Engineer: How does a binder grip exposed strands that mix backbone hydrogen-bonding groups, hydrophobic side chains and charges of both signs? That is the problem at this site on a FecR family protein from Chromobacteriaceae.

The target is: MKRKEYGGVRAGWLCWLCLLLVPAAMAEEAGIGTVKTVSGNVQIKRGTQAVPAVPGQTLQVADQVQTGAASAVGIMLRDKTMLSAGAMSLLQLDKFNFDNKTQQGALQATLKKGRLGVISGAIAKHSPESVQFRTSTMTLGVRGTEFIIEAQDRGDTP

The starting minibinder is: EPYYNDPDYVYVDEDGNEIDPEDLDPPPEKSAADGYLAFRLRGTIVPLLRPLEVDEDGEDYLAIRNNETGRTVIIKRRKPQ

Analyst: The structures are computer models, and the binding effects are predicted from them, not measured. Each variant is compared with the template, the best binder so far.

Engineer: Does glutamate in place of the binder's Pro47 improve the fit?

Analyst: Yes, predicted binding improves, and this becomes the template. The strand residue keeps its backbone hydrogen bond to target Ile148, but stops packing there and brings a like charge near target Glu150. Those contacts don't explain the gain; perhaps glutamate suits a strand better than proline.

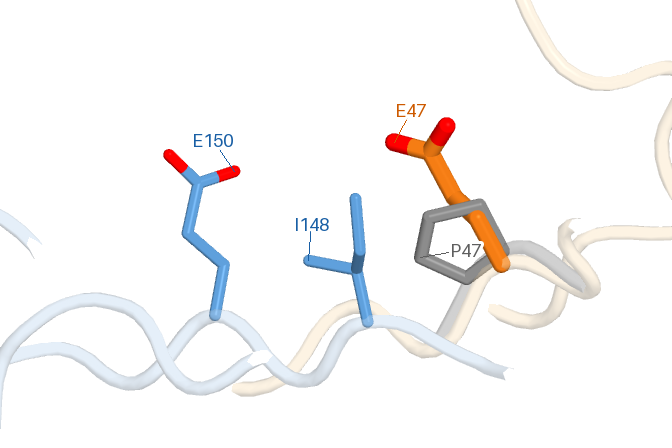
Glutamate (orange) in place of Pro47 (gray), with target Ile148 and Glu150 (blue). The close-ups each come from a single predicted structure, whose polar contacts are dashed; the discussion ignores those that don't recur across predictions.

Engineer: Tell me whether methionine in place of Asp60 gains or loses affinity.

Analyst: Neither; predicted affinity is about the same, so the template stays. This loop residue trades its salt bridge and packing with target Arg143 for contact with Thr145, still touching Gly144. Binder Arg50 loses its hydrogen bond to that glycine. The new packing may offset the losses.

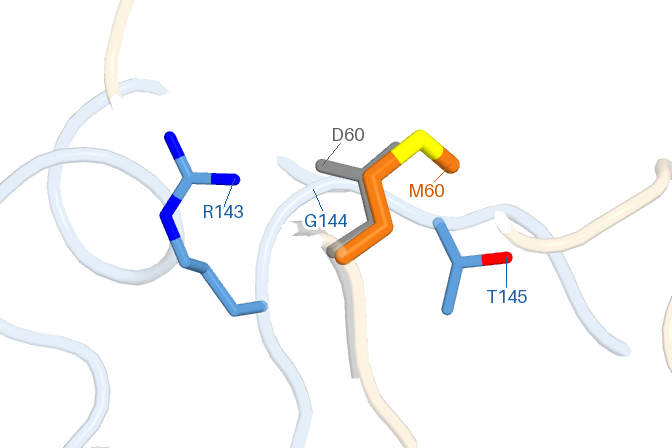
Methionine in place of Asp60, with target Arg143, Gly144 and Thr145.

Engineer: Does it bind better with tryptophan in place of Asp57, threonine in place of both Glu59 and Ala63, and serine in place of Asn67?

Analyst: No, predicted binding is far worse, and the edits are dropped. No reliable pose emerges. In the template, both acids graze target Arg143, Ala63 pairs with target Gly141, and Asn67 hydrogen-bonds along target Thr135 to Thr139. No single edit can be blamed.

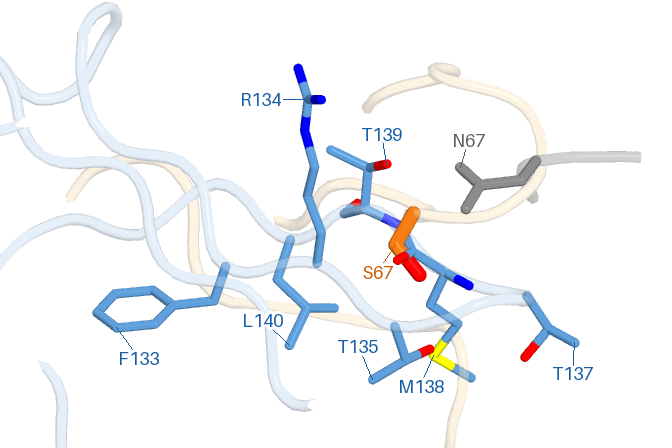
Serine in place of Asn67, overlaid on the template's pose, with target Thr135, Thr137, Met138 and Thr139.

Engineer: Is it correct that leucine in place of Asp55 outperforms the template?

Analyst: No, it is predicted to underperform badly and is discarded. Asp55, in a loop, forms salt bridges with target Lys125 and Arg143, whereas the variant cannot be placed with confidence. A hydrophobic side chain probably suits that charged patch poorly.

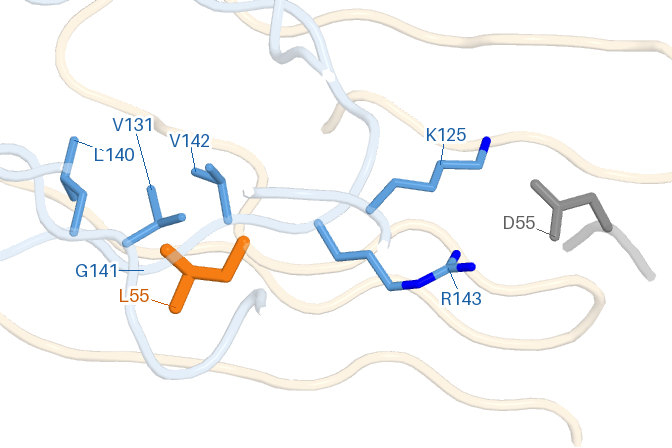
Leucine in place of Asp55, overlaid on the template's pose, with target Lys125, Val142 and Arg143.

Engineer: Does serine in place of Gly43 improve complementarity?

Analyst: No, modelled binding is essentially unchanged, and glycine stays. Serine keeps the loop's backbone bond to target Gln152, rests against that residue and hydrogen-bonds to target Ser136. Binder Arg42 and Val46 gain packing on target Thr137 and Met138, respectively, yet the extra contacts bring no evident benefit.

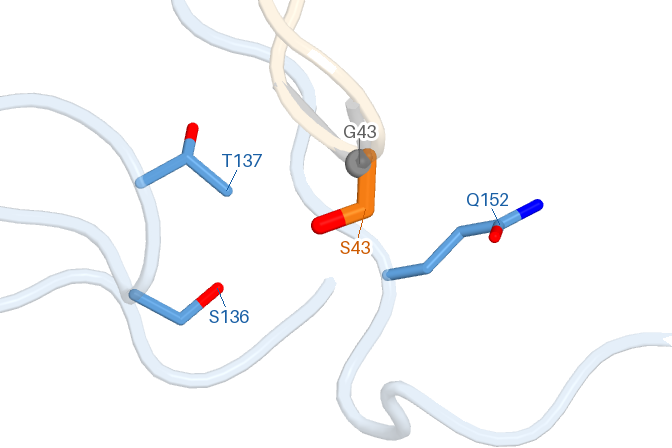
Serine in place of Gly43, with target Ser136, Thr137 and Gln152.

Engineer: Does glycine in place of Ile45 gain or lose affinity?

Analyst: It loses predicted affinity, so isoleucine stays. The backbone bond to target Glu150 survives, and binder Arg40 gains a salt bridge to that glutamate, but binder Thr44 stops packing against target Met138. Glycine's flexibility may loosen the strand.

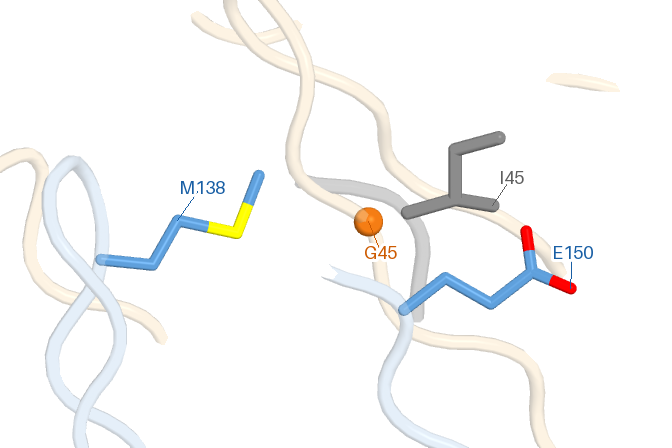
Glycine in place of Ile45, with target Met138 and Glu150.

Engineer: Quick question: does tyrosine in place of Asp55 make it bind better?

Analyst: No, it is expected to bind far worse, and aspartate stays. A pose with salt bridges to target Lys125 and Arg143 gives way to an uncertain one. Like leucine, the aromatic ring may be too greasy for these charged neighbours.

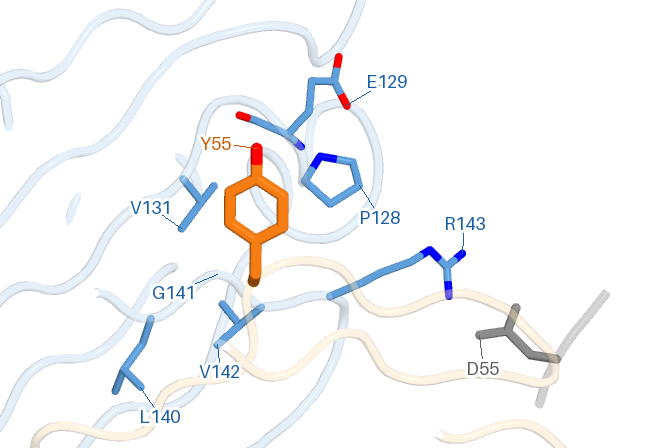
Tyrosine in place of Asp55, overlaid on the template's pose, with target Pro128, Val142 and Arg143.

Engineer: Is it fair to say that glutamate in place of Asp57 beats the template?

Analyst: No, the two are predicted to be on par, so the template holds. This loop residue goes from brushing target Lys125 and Arg143 to brushing His126 and Arg143, while binder Asp60 gains a salt bridge to Lys125. Keeping the charge at a peripheral position plausibly changes little.

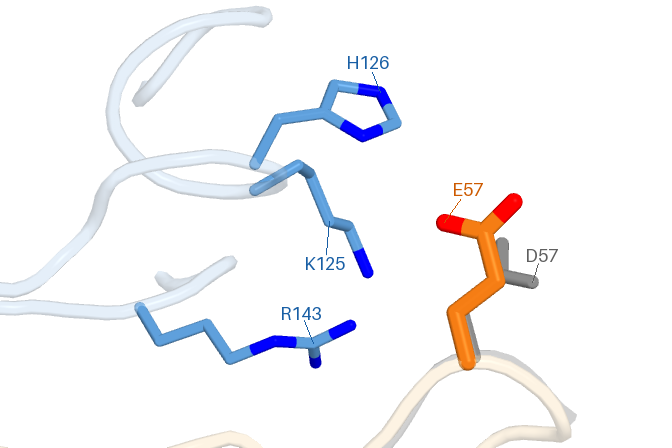
Glutamate in place of Asp57, with target Lys125, His126 and Arg143.

Engineer: Does the fit improve with isoleucine in place of Pro26, glycine in place of Asp34, phenylalanine in place of Tyr61 and serine in place of Ala63?

Analyst: Yes, computed binding improves, and all four enter the template. In the loops, Ile26 packs against target Met138, which proline only grazed, while position 34 has no steady contact either way. On the strand, Phe61 retains packing with target Pro128, Val142 and Arg143 and the backbone bond to Arg143; Ser63 retains both kinds of contact with target Gly141. The added hydrophobic contact might help, but no edit is isolated.

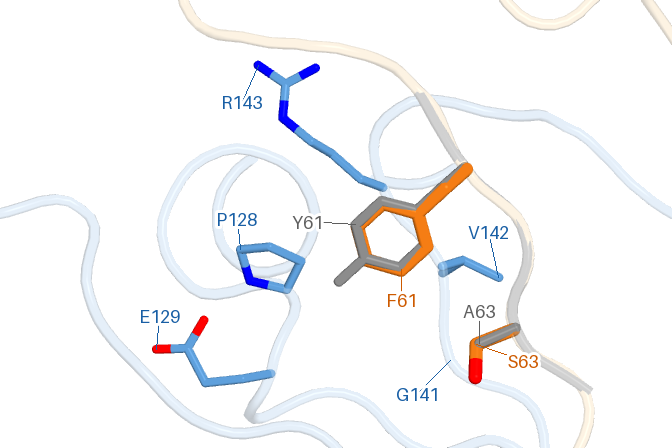
Phenylalanine in place of Tyr61 and serine in place of Ala63, with target Pro128, Gly141, Val142 and Arg143.

Engineer: Is affinity gained or lost with valine in place of Leu49, lysine in place of Asp60, valine in place of Ile64 and serine in place of Asn67?

Analyst: Predicted affinity falls sharply, and none is kept. The pose is unreliable. In the template, Leu49 lies against target Glu146, Phe147 and Ile148, and Ile64 against target Met138 and Leu140. Valines may underfill those surfaces, lysine may repel target Arg143, and serine has less reach than asparagine, but these effects can't be separated.

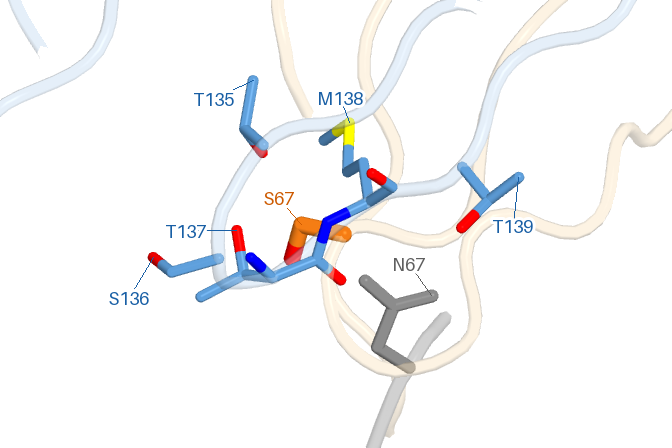
Serine in place of Asn67, overlaid on the template's pose, with target Thr135 through Thr139.

Engineer: Does it bind better with glutamine in place of Gly43, histidine in place of Leu48, phenylalanine in place of Leu49 and methionine in place of Leu52?

Analyst: No, modelled binding is far worse, so the template stands. The binder shifts: Phe49 meets target Met82 instead of Glu146 to Ile148, and the other edited residues have no lasting contact. Binder Ile26, Arg42 and Arg50 also lose contacts, although Leu62 and Ser63 gain some. The ring may be too bulky for leucine's place, but any of the edits could contribute.

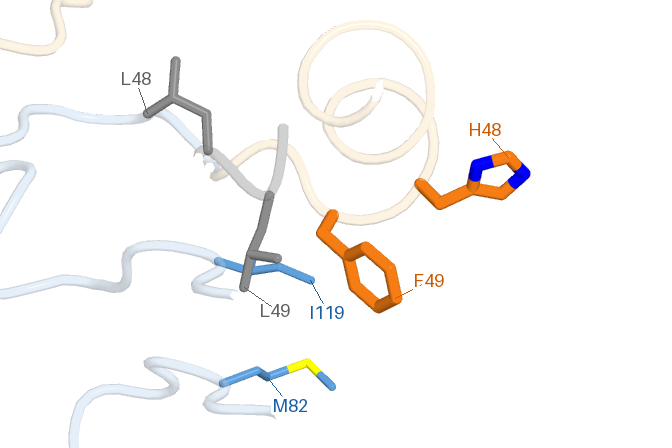
Phenylalanine in place of Leu49 and histidine in place of Leu48, with the template overlaid on the new pose and target Met82 and Ile119.

Engineer: Does glutamate in place of Gly58 outperform the template?

Analyst: No, predicted performance is level, and glycine remains. The loop residue swaps a backbone hydrogen bond to target Arg143 for a salt bridge, while binder Asp55 loses its own bridge to that arginine. One acid seems simply to replace another.

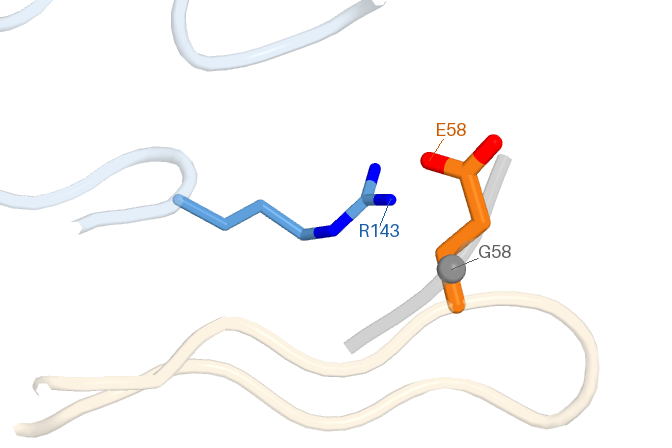
Glutamate in place of Gly58, with target Arg143.

Engineer: Does complementarity improve with threonine in place of Gly43, glutamine in place of Asp60, phenylalanine in place of Arg65 and tyrosine in place of Asn67?

Analyst: No, predicted binding worsens greatly, and the set is dropped. There is no dependable pose. The edits remove the charge that pairs Asp60 with target Arg143 and the Arg65 side chain that hydrogen-bonds to target Thr139, while adding bulk. Which change matters is unresolved.

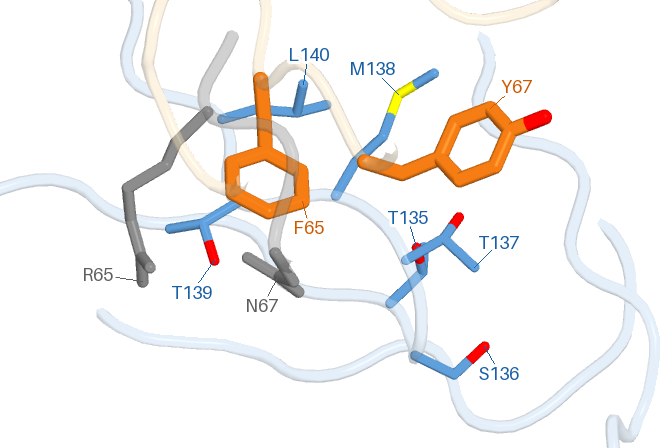
Tyrosine in place of Asn67 and phenylalanine in place of Arg65, overlaid on the template's pose, with target Thr135 through Leu140.

Engineer: Tell me whether tyrosine in place of Asn67, alone, gains or loses affinity.

Analyst: Neither; computed affinity is similar, and asparagine stays. This loop residue gives up several hydrogen bonds to the target's backbone, but still bonds to Thr137 and Thr139 and lies along Ser136 to Thr139. Binder Ile26 leaves target Met138, while binder Leu62 reaches target Leu140. Broader packing may compensate for the lost bonds.

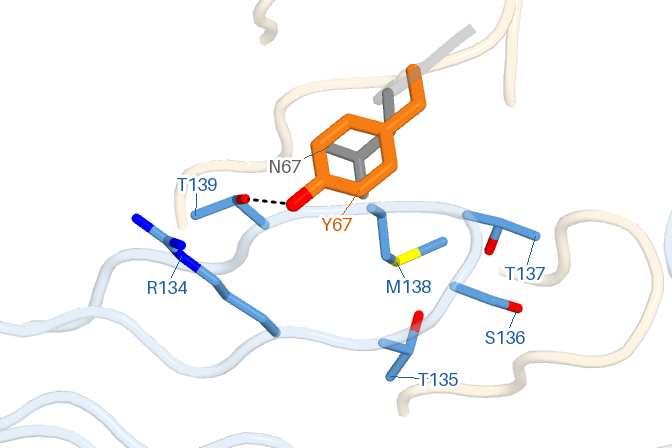
Tyrosine in place of Asn67, with target Arg134 through Thr139.

Engineer: Does serine in place of Asn67, alone, make it bind better?

Analyst: No, predicted binding stays about the same, and the template is retained. Serine bonds and packs only with target Thr137, and binder Leu41 loses contact with target Met138. Asparagine's wider network appears dispensable, so this edit alone is unlikely to explain the losses in earlier variants containing it.

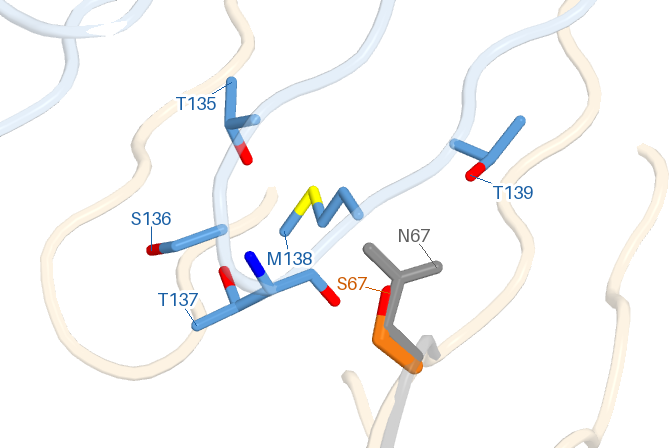
Serine in place of Asn67, with target Thr135 through Thr139.

Engineer: Is it correct that glutamine in place of Asp55 outperforms the template?

Analyst: No, it is predicted to be on par, so aspartate remains. Glutamine loses the salt bridges to target Lys125 and Arg143 and makes no steady contact, but binder Asp57 picks up Arg143. Set beside leucine and tyrosine, this suggests a flexible polar residue suffices when a nearby acid can step in.

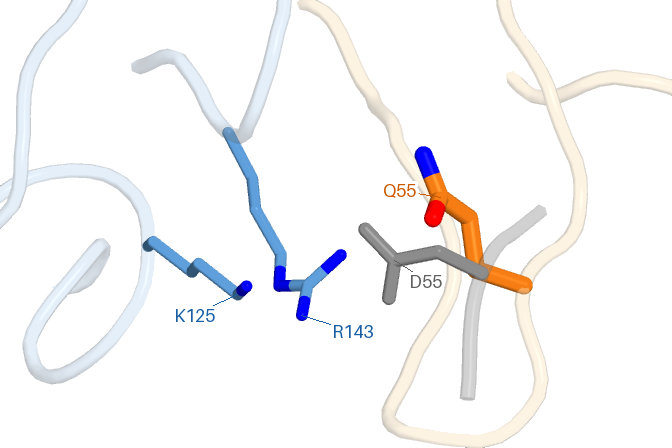
Glutamine in place of Asp55, with target Lys125 and Arg143.

Engineer: Which design is best overall?

Analyst: The template carrying Ile26, Gly34, Glu47, Phe61 and Ser63. It is predicted to bind far better than the start, with a confidently modelled interface.

Its sequence is: EPYYNDPDYVYVDEDGNEIDPEDLDIPPEKSAAGGYLAFRLRGTIVELLRPLEVDEDGEDFLSIRNNETGRTVIIKRRKPQ

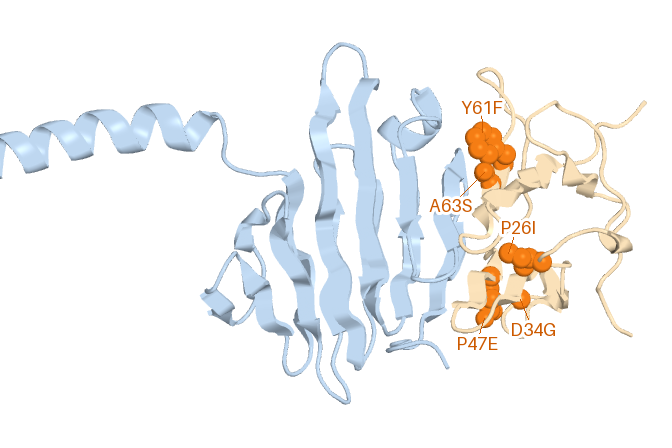
The final complex, with the target pale blue, the binder pale orange and side chains that differ from the start as orange spheres.

Engineer: What does this target want from a binder?

Analyst: The predictions favor backbone pairing along two target strands: binder Ile45, Glu47 and Leu49 with target Glu150, Ile148 and Glu146, and binder Phe61, Ser63 and Arg65 with target Arg143, Gly141 and Thr139. They prefer strand-friendly residues to glycine at 45 or proline at 47.

The favored design adds hydrophobic packing, with binder Ile26, Leu41, Val46 and Ile64 over the target's Met138 and Leu140 patch, Leu49 against target Phe147, and an aromatic ring at 61 against target Pro128. Binder Arg50 pairs with target Glu146, and an acidic loop faces target Lys125 and Arg143. Individual salt bridges in that loop look replaceable, but position 55 fares far better with aspartate or glutamine than with leucine or tyrosine.

Binder positions 43, 57, 58, 60 and 67 tolerate the single edits tried, without predicted gain. Combined edits that disturb Leu49, Ile64 or Arg65 are disfavored, though the cost of each alone is unknown.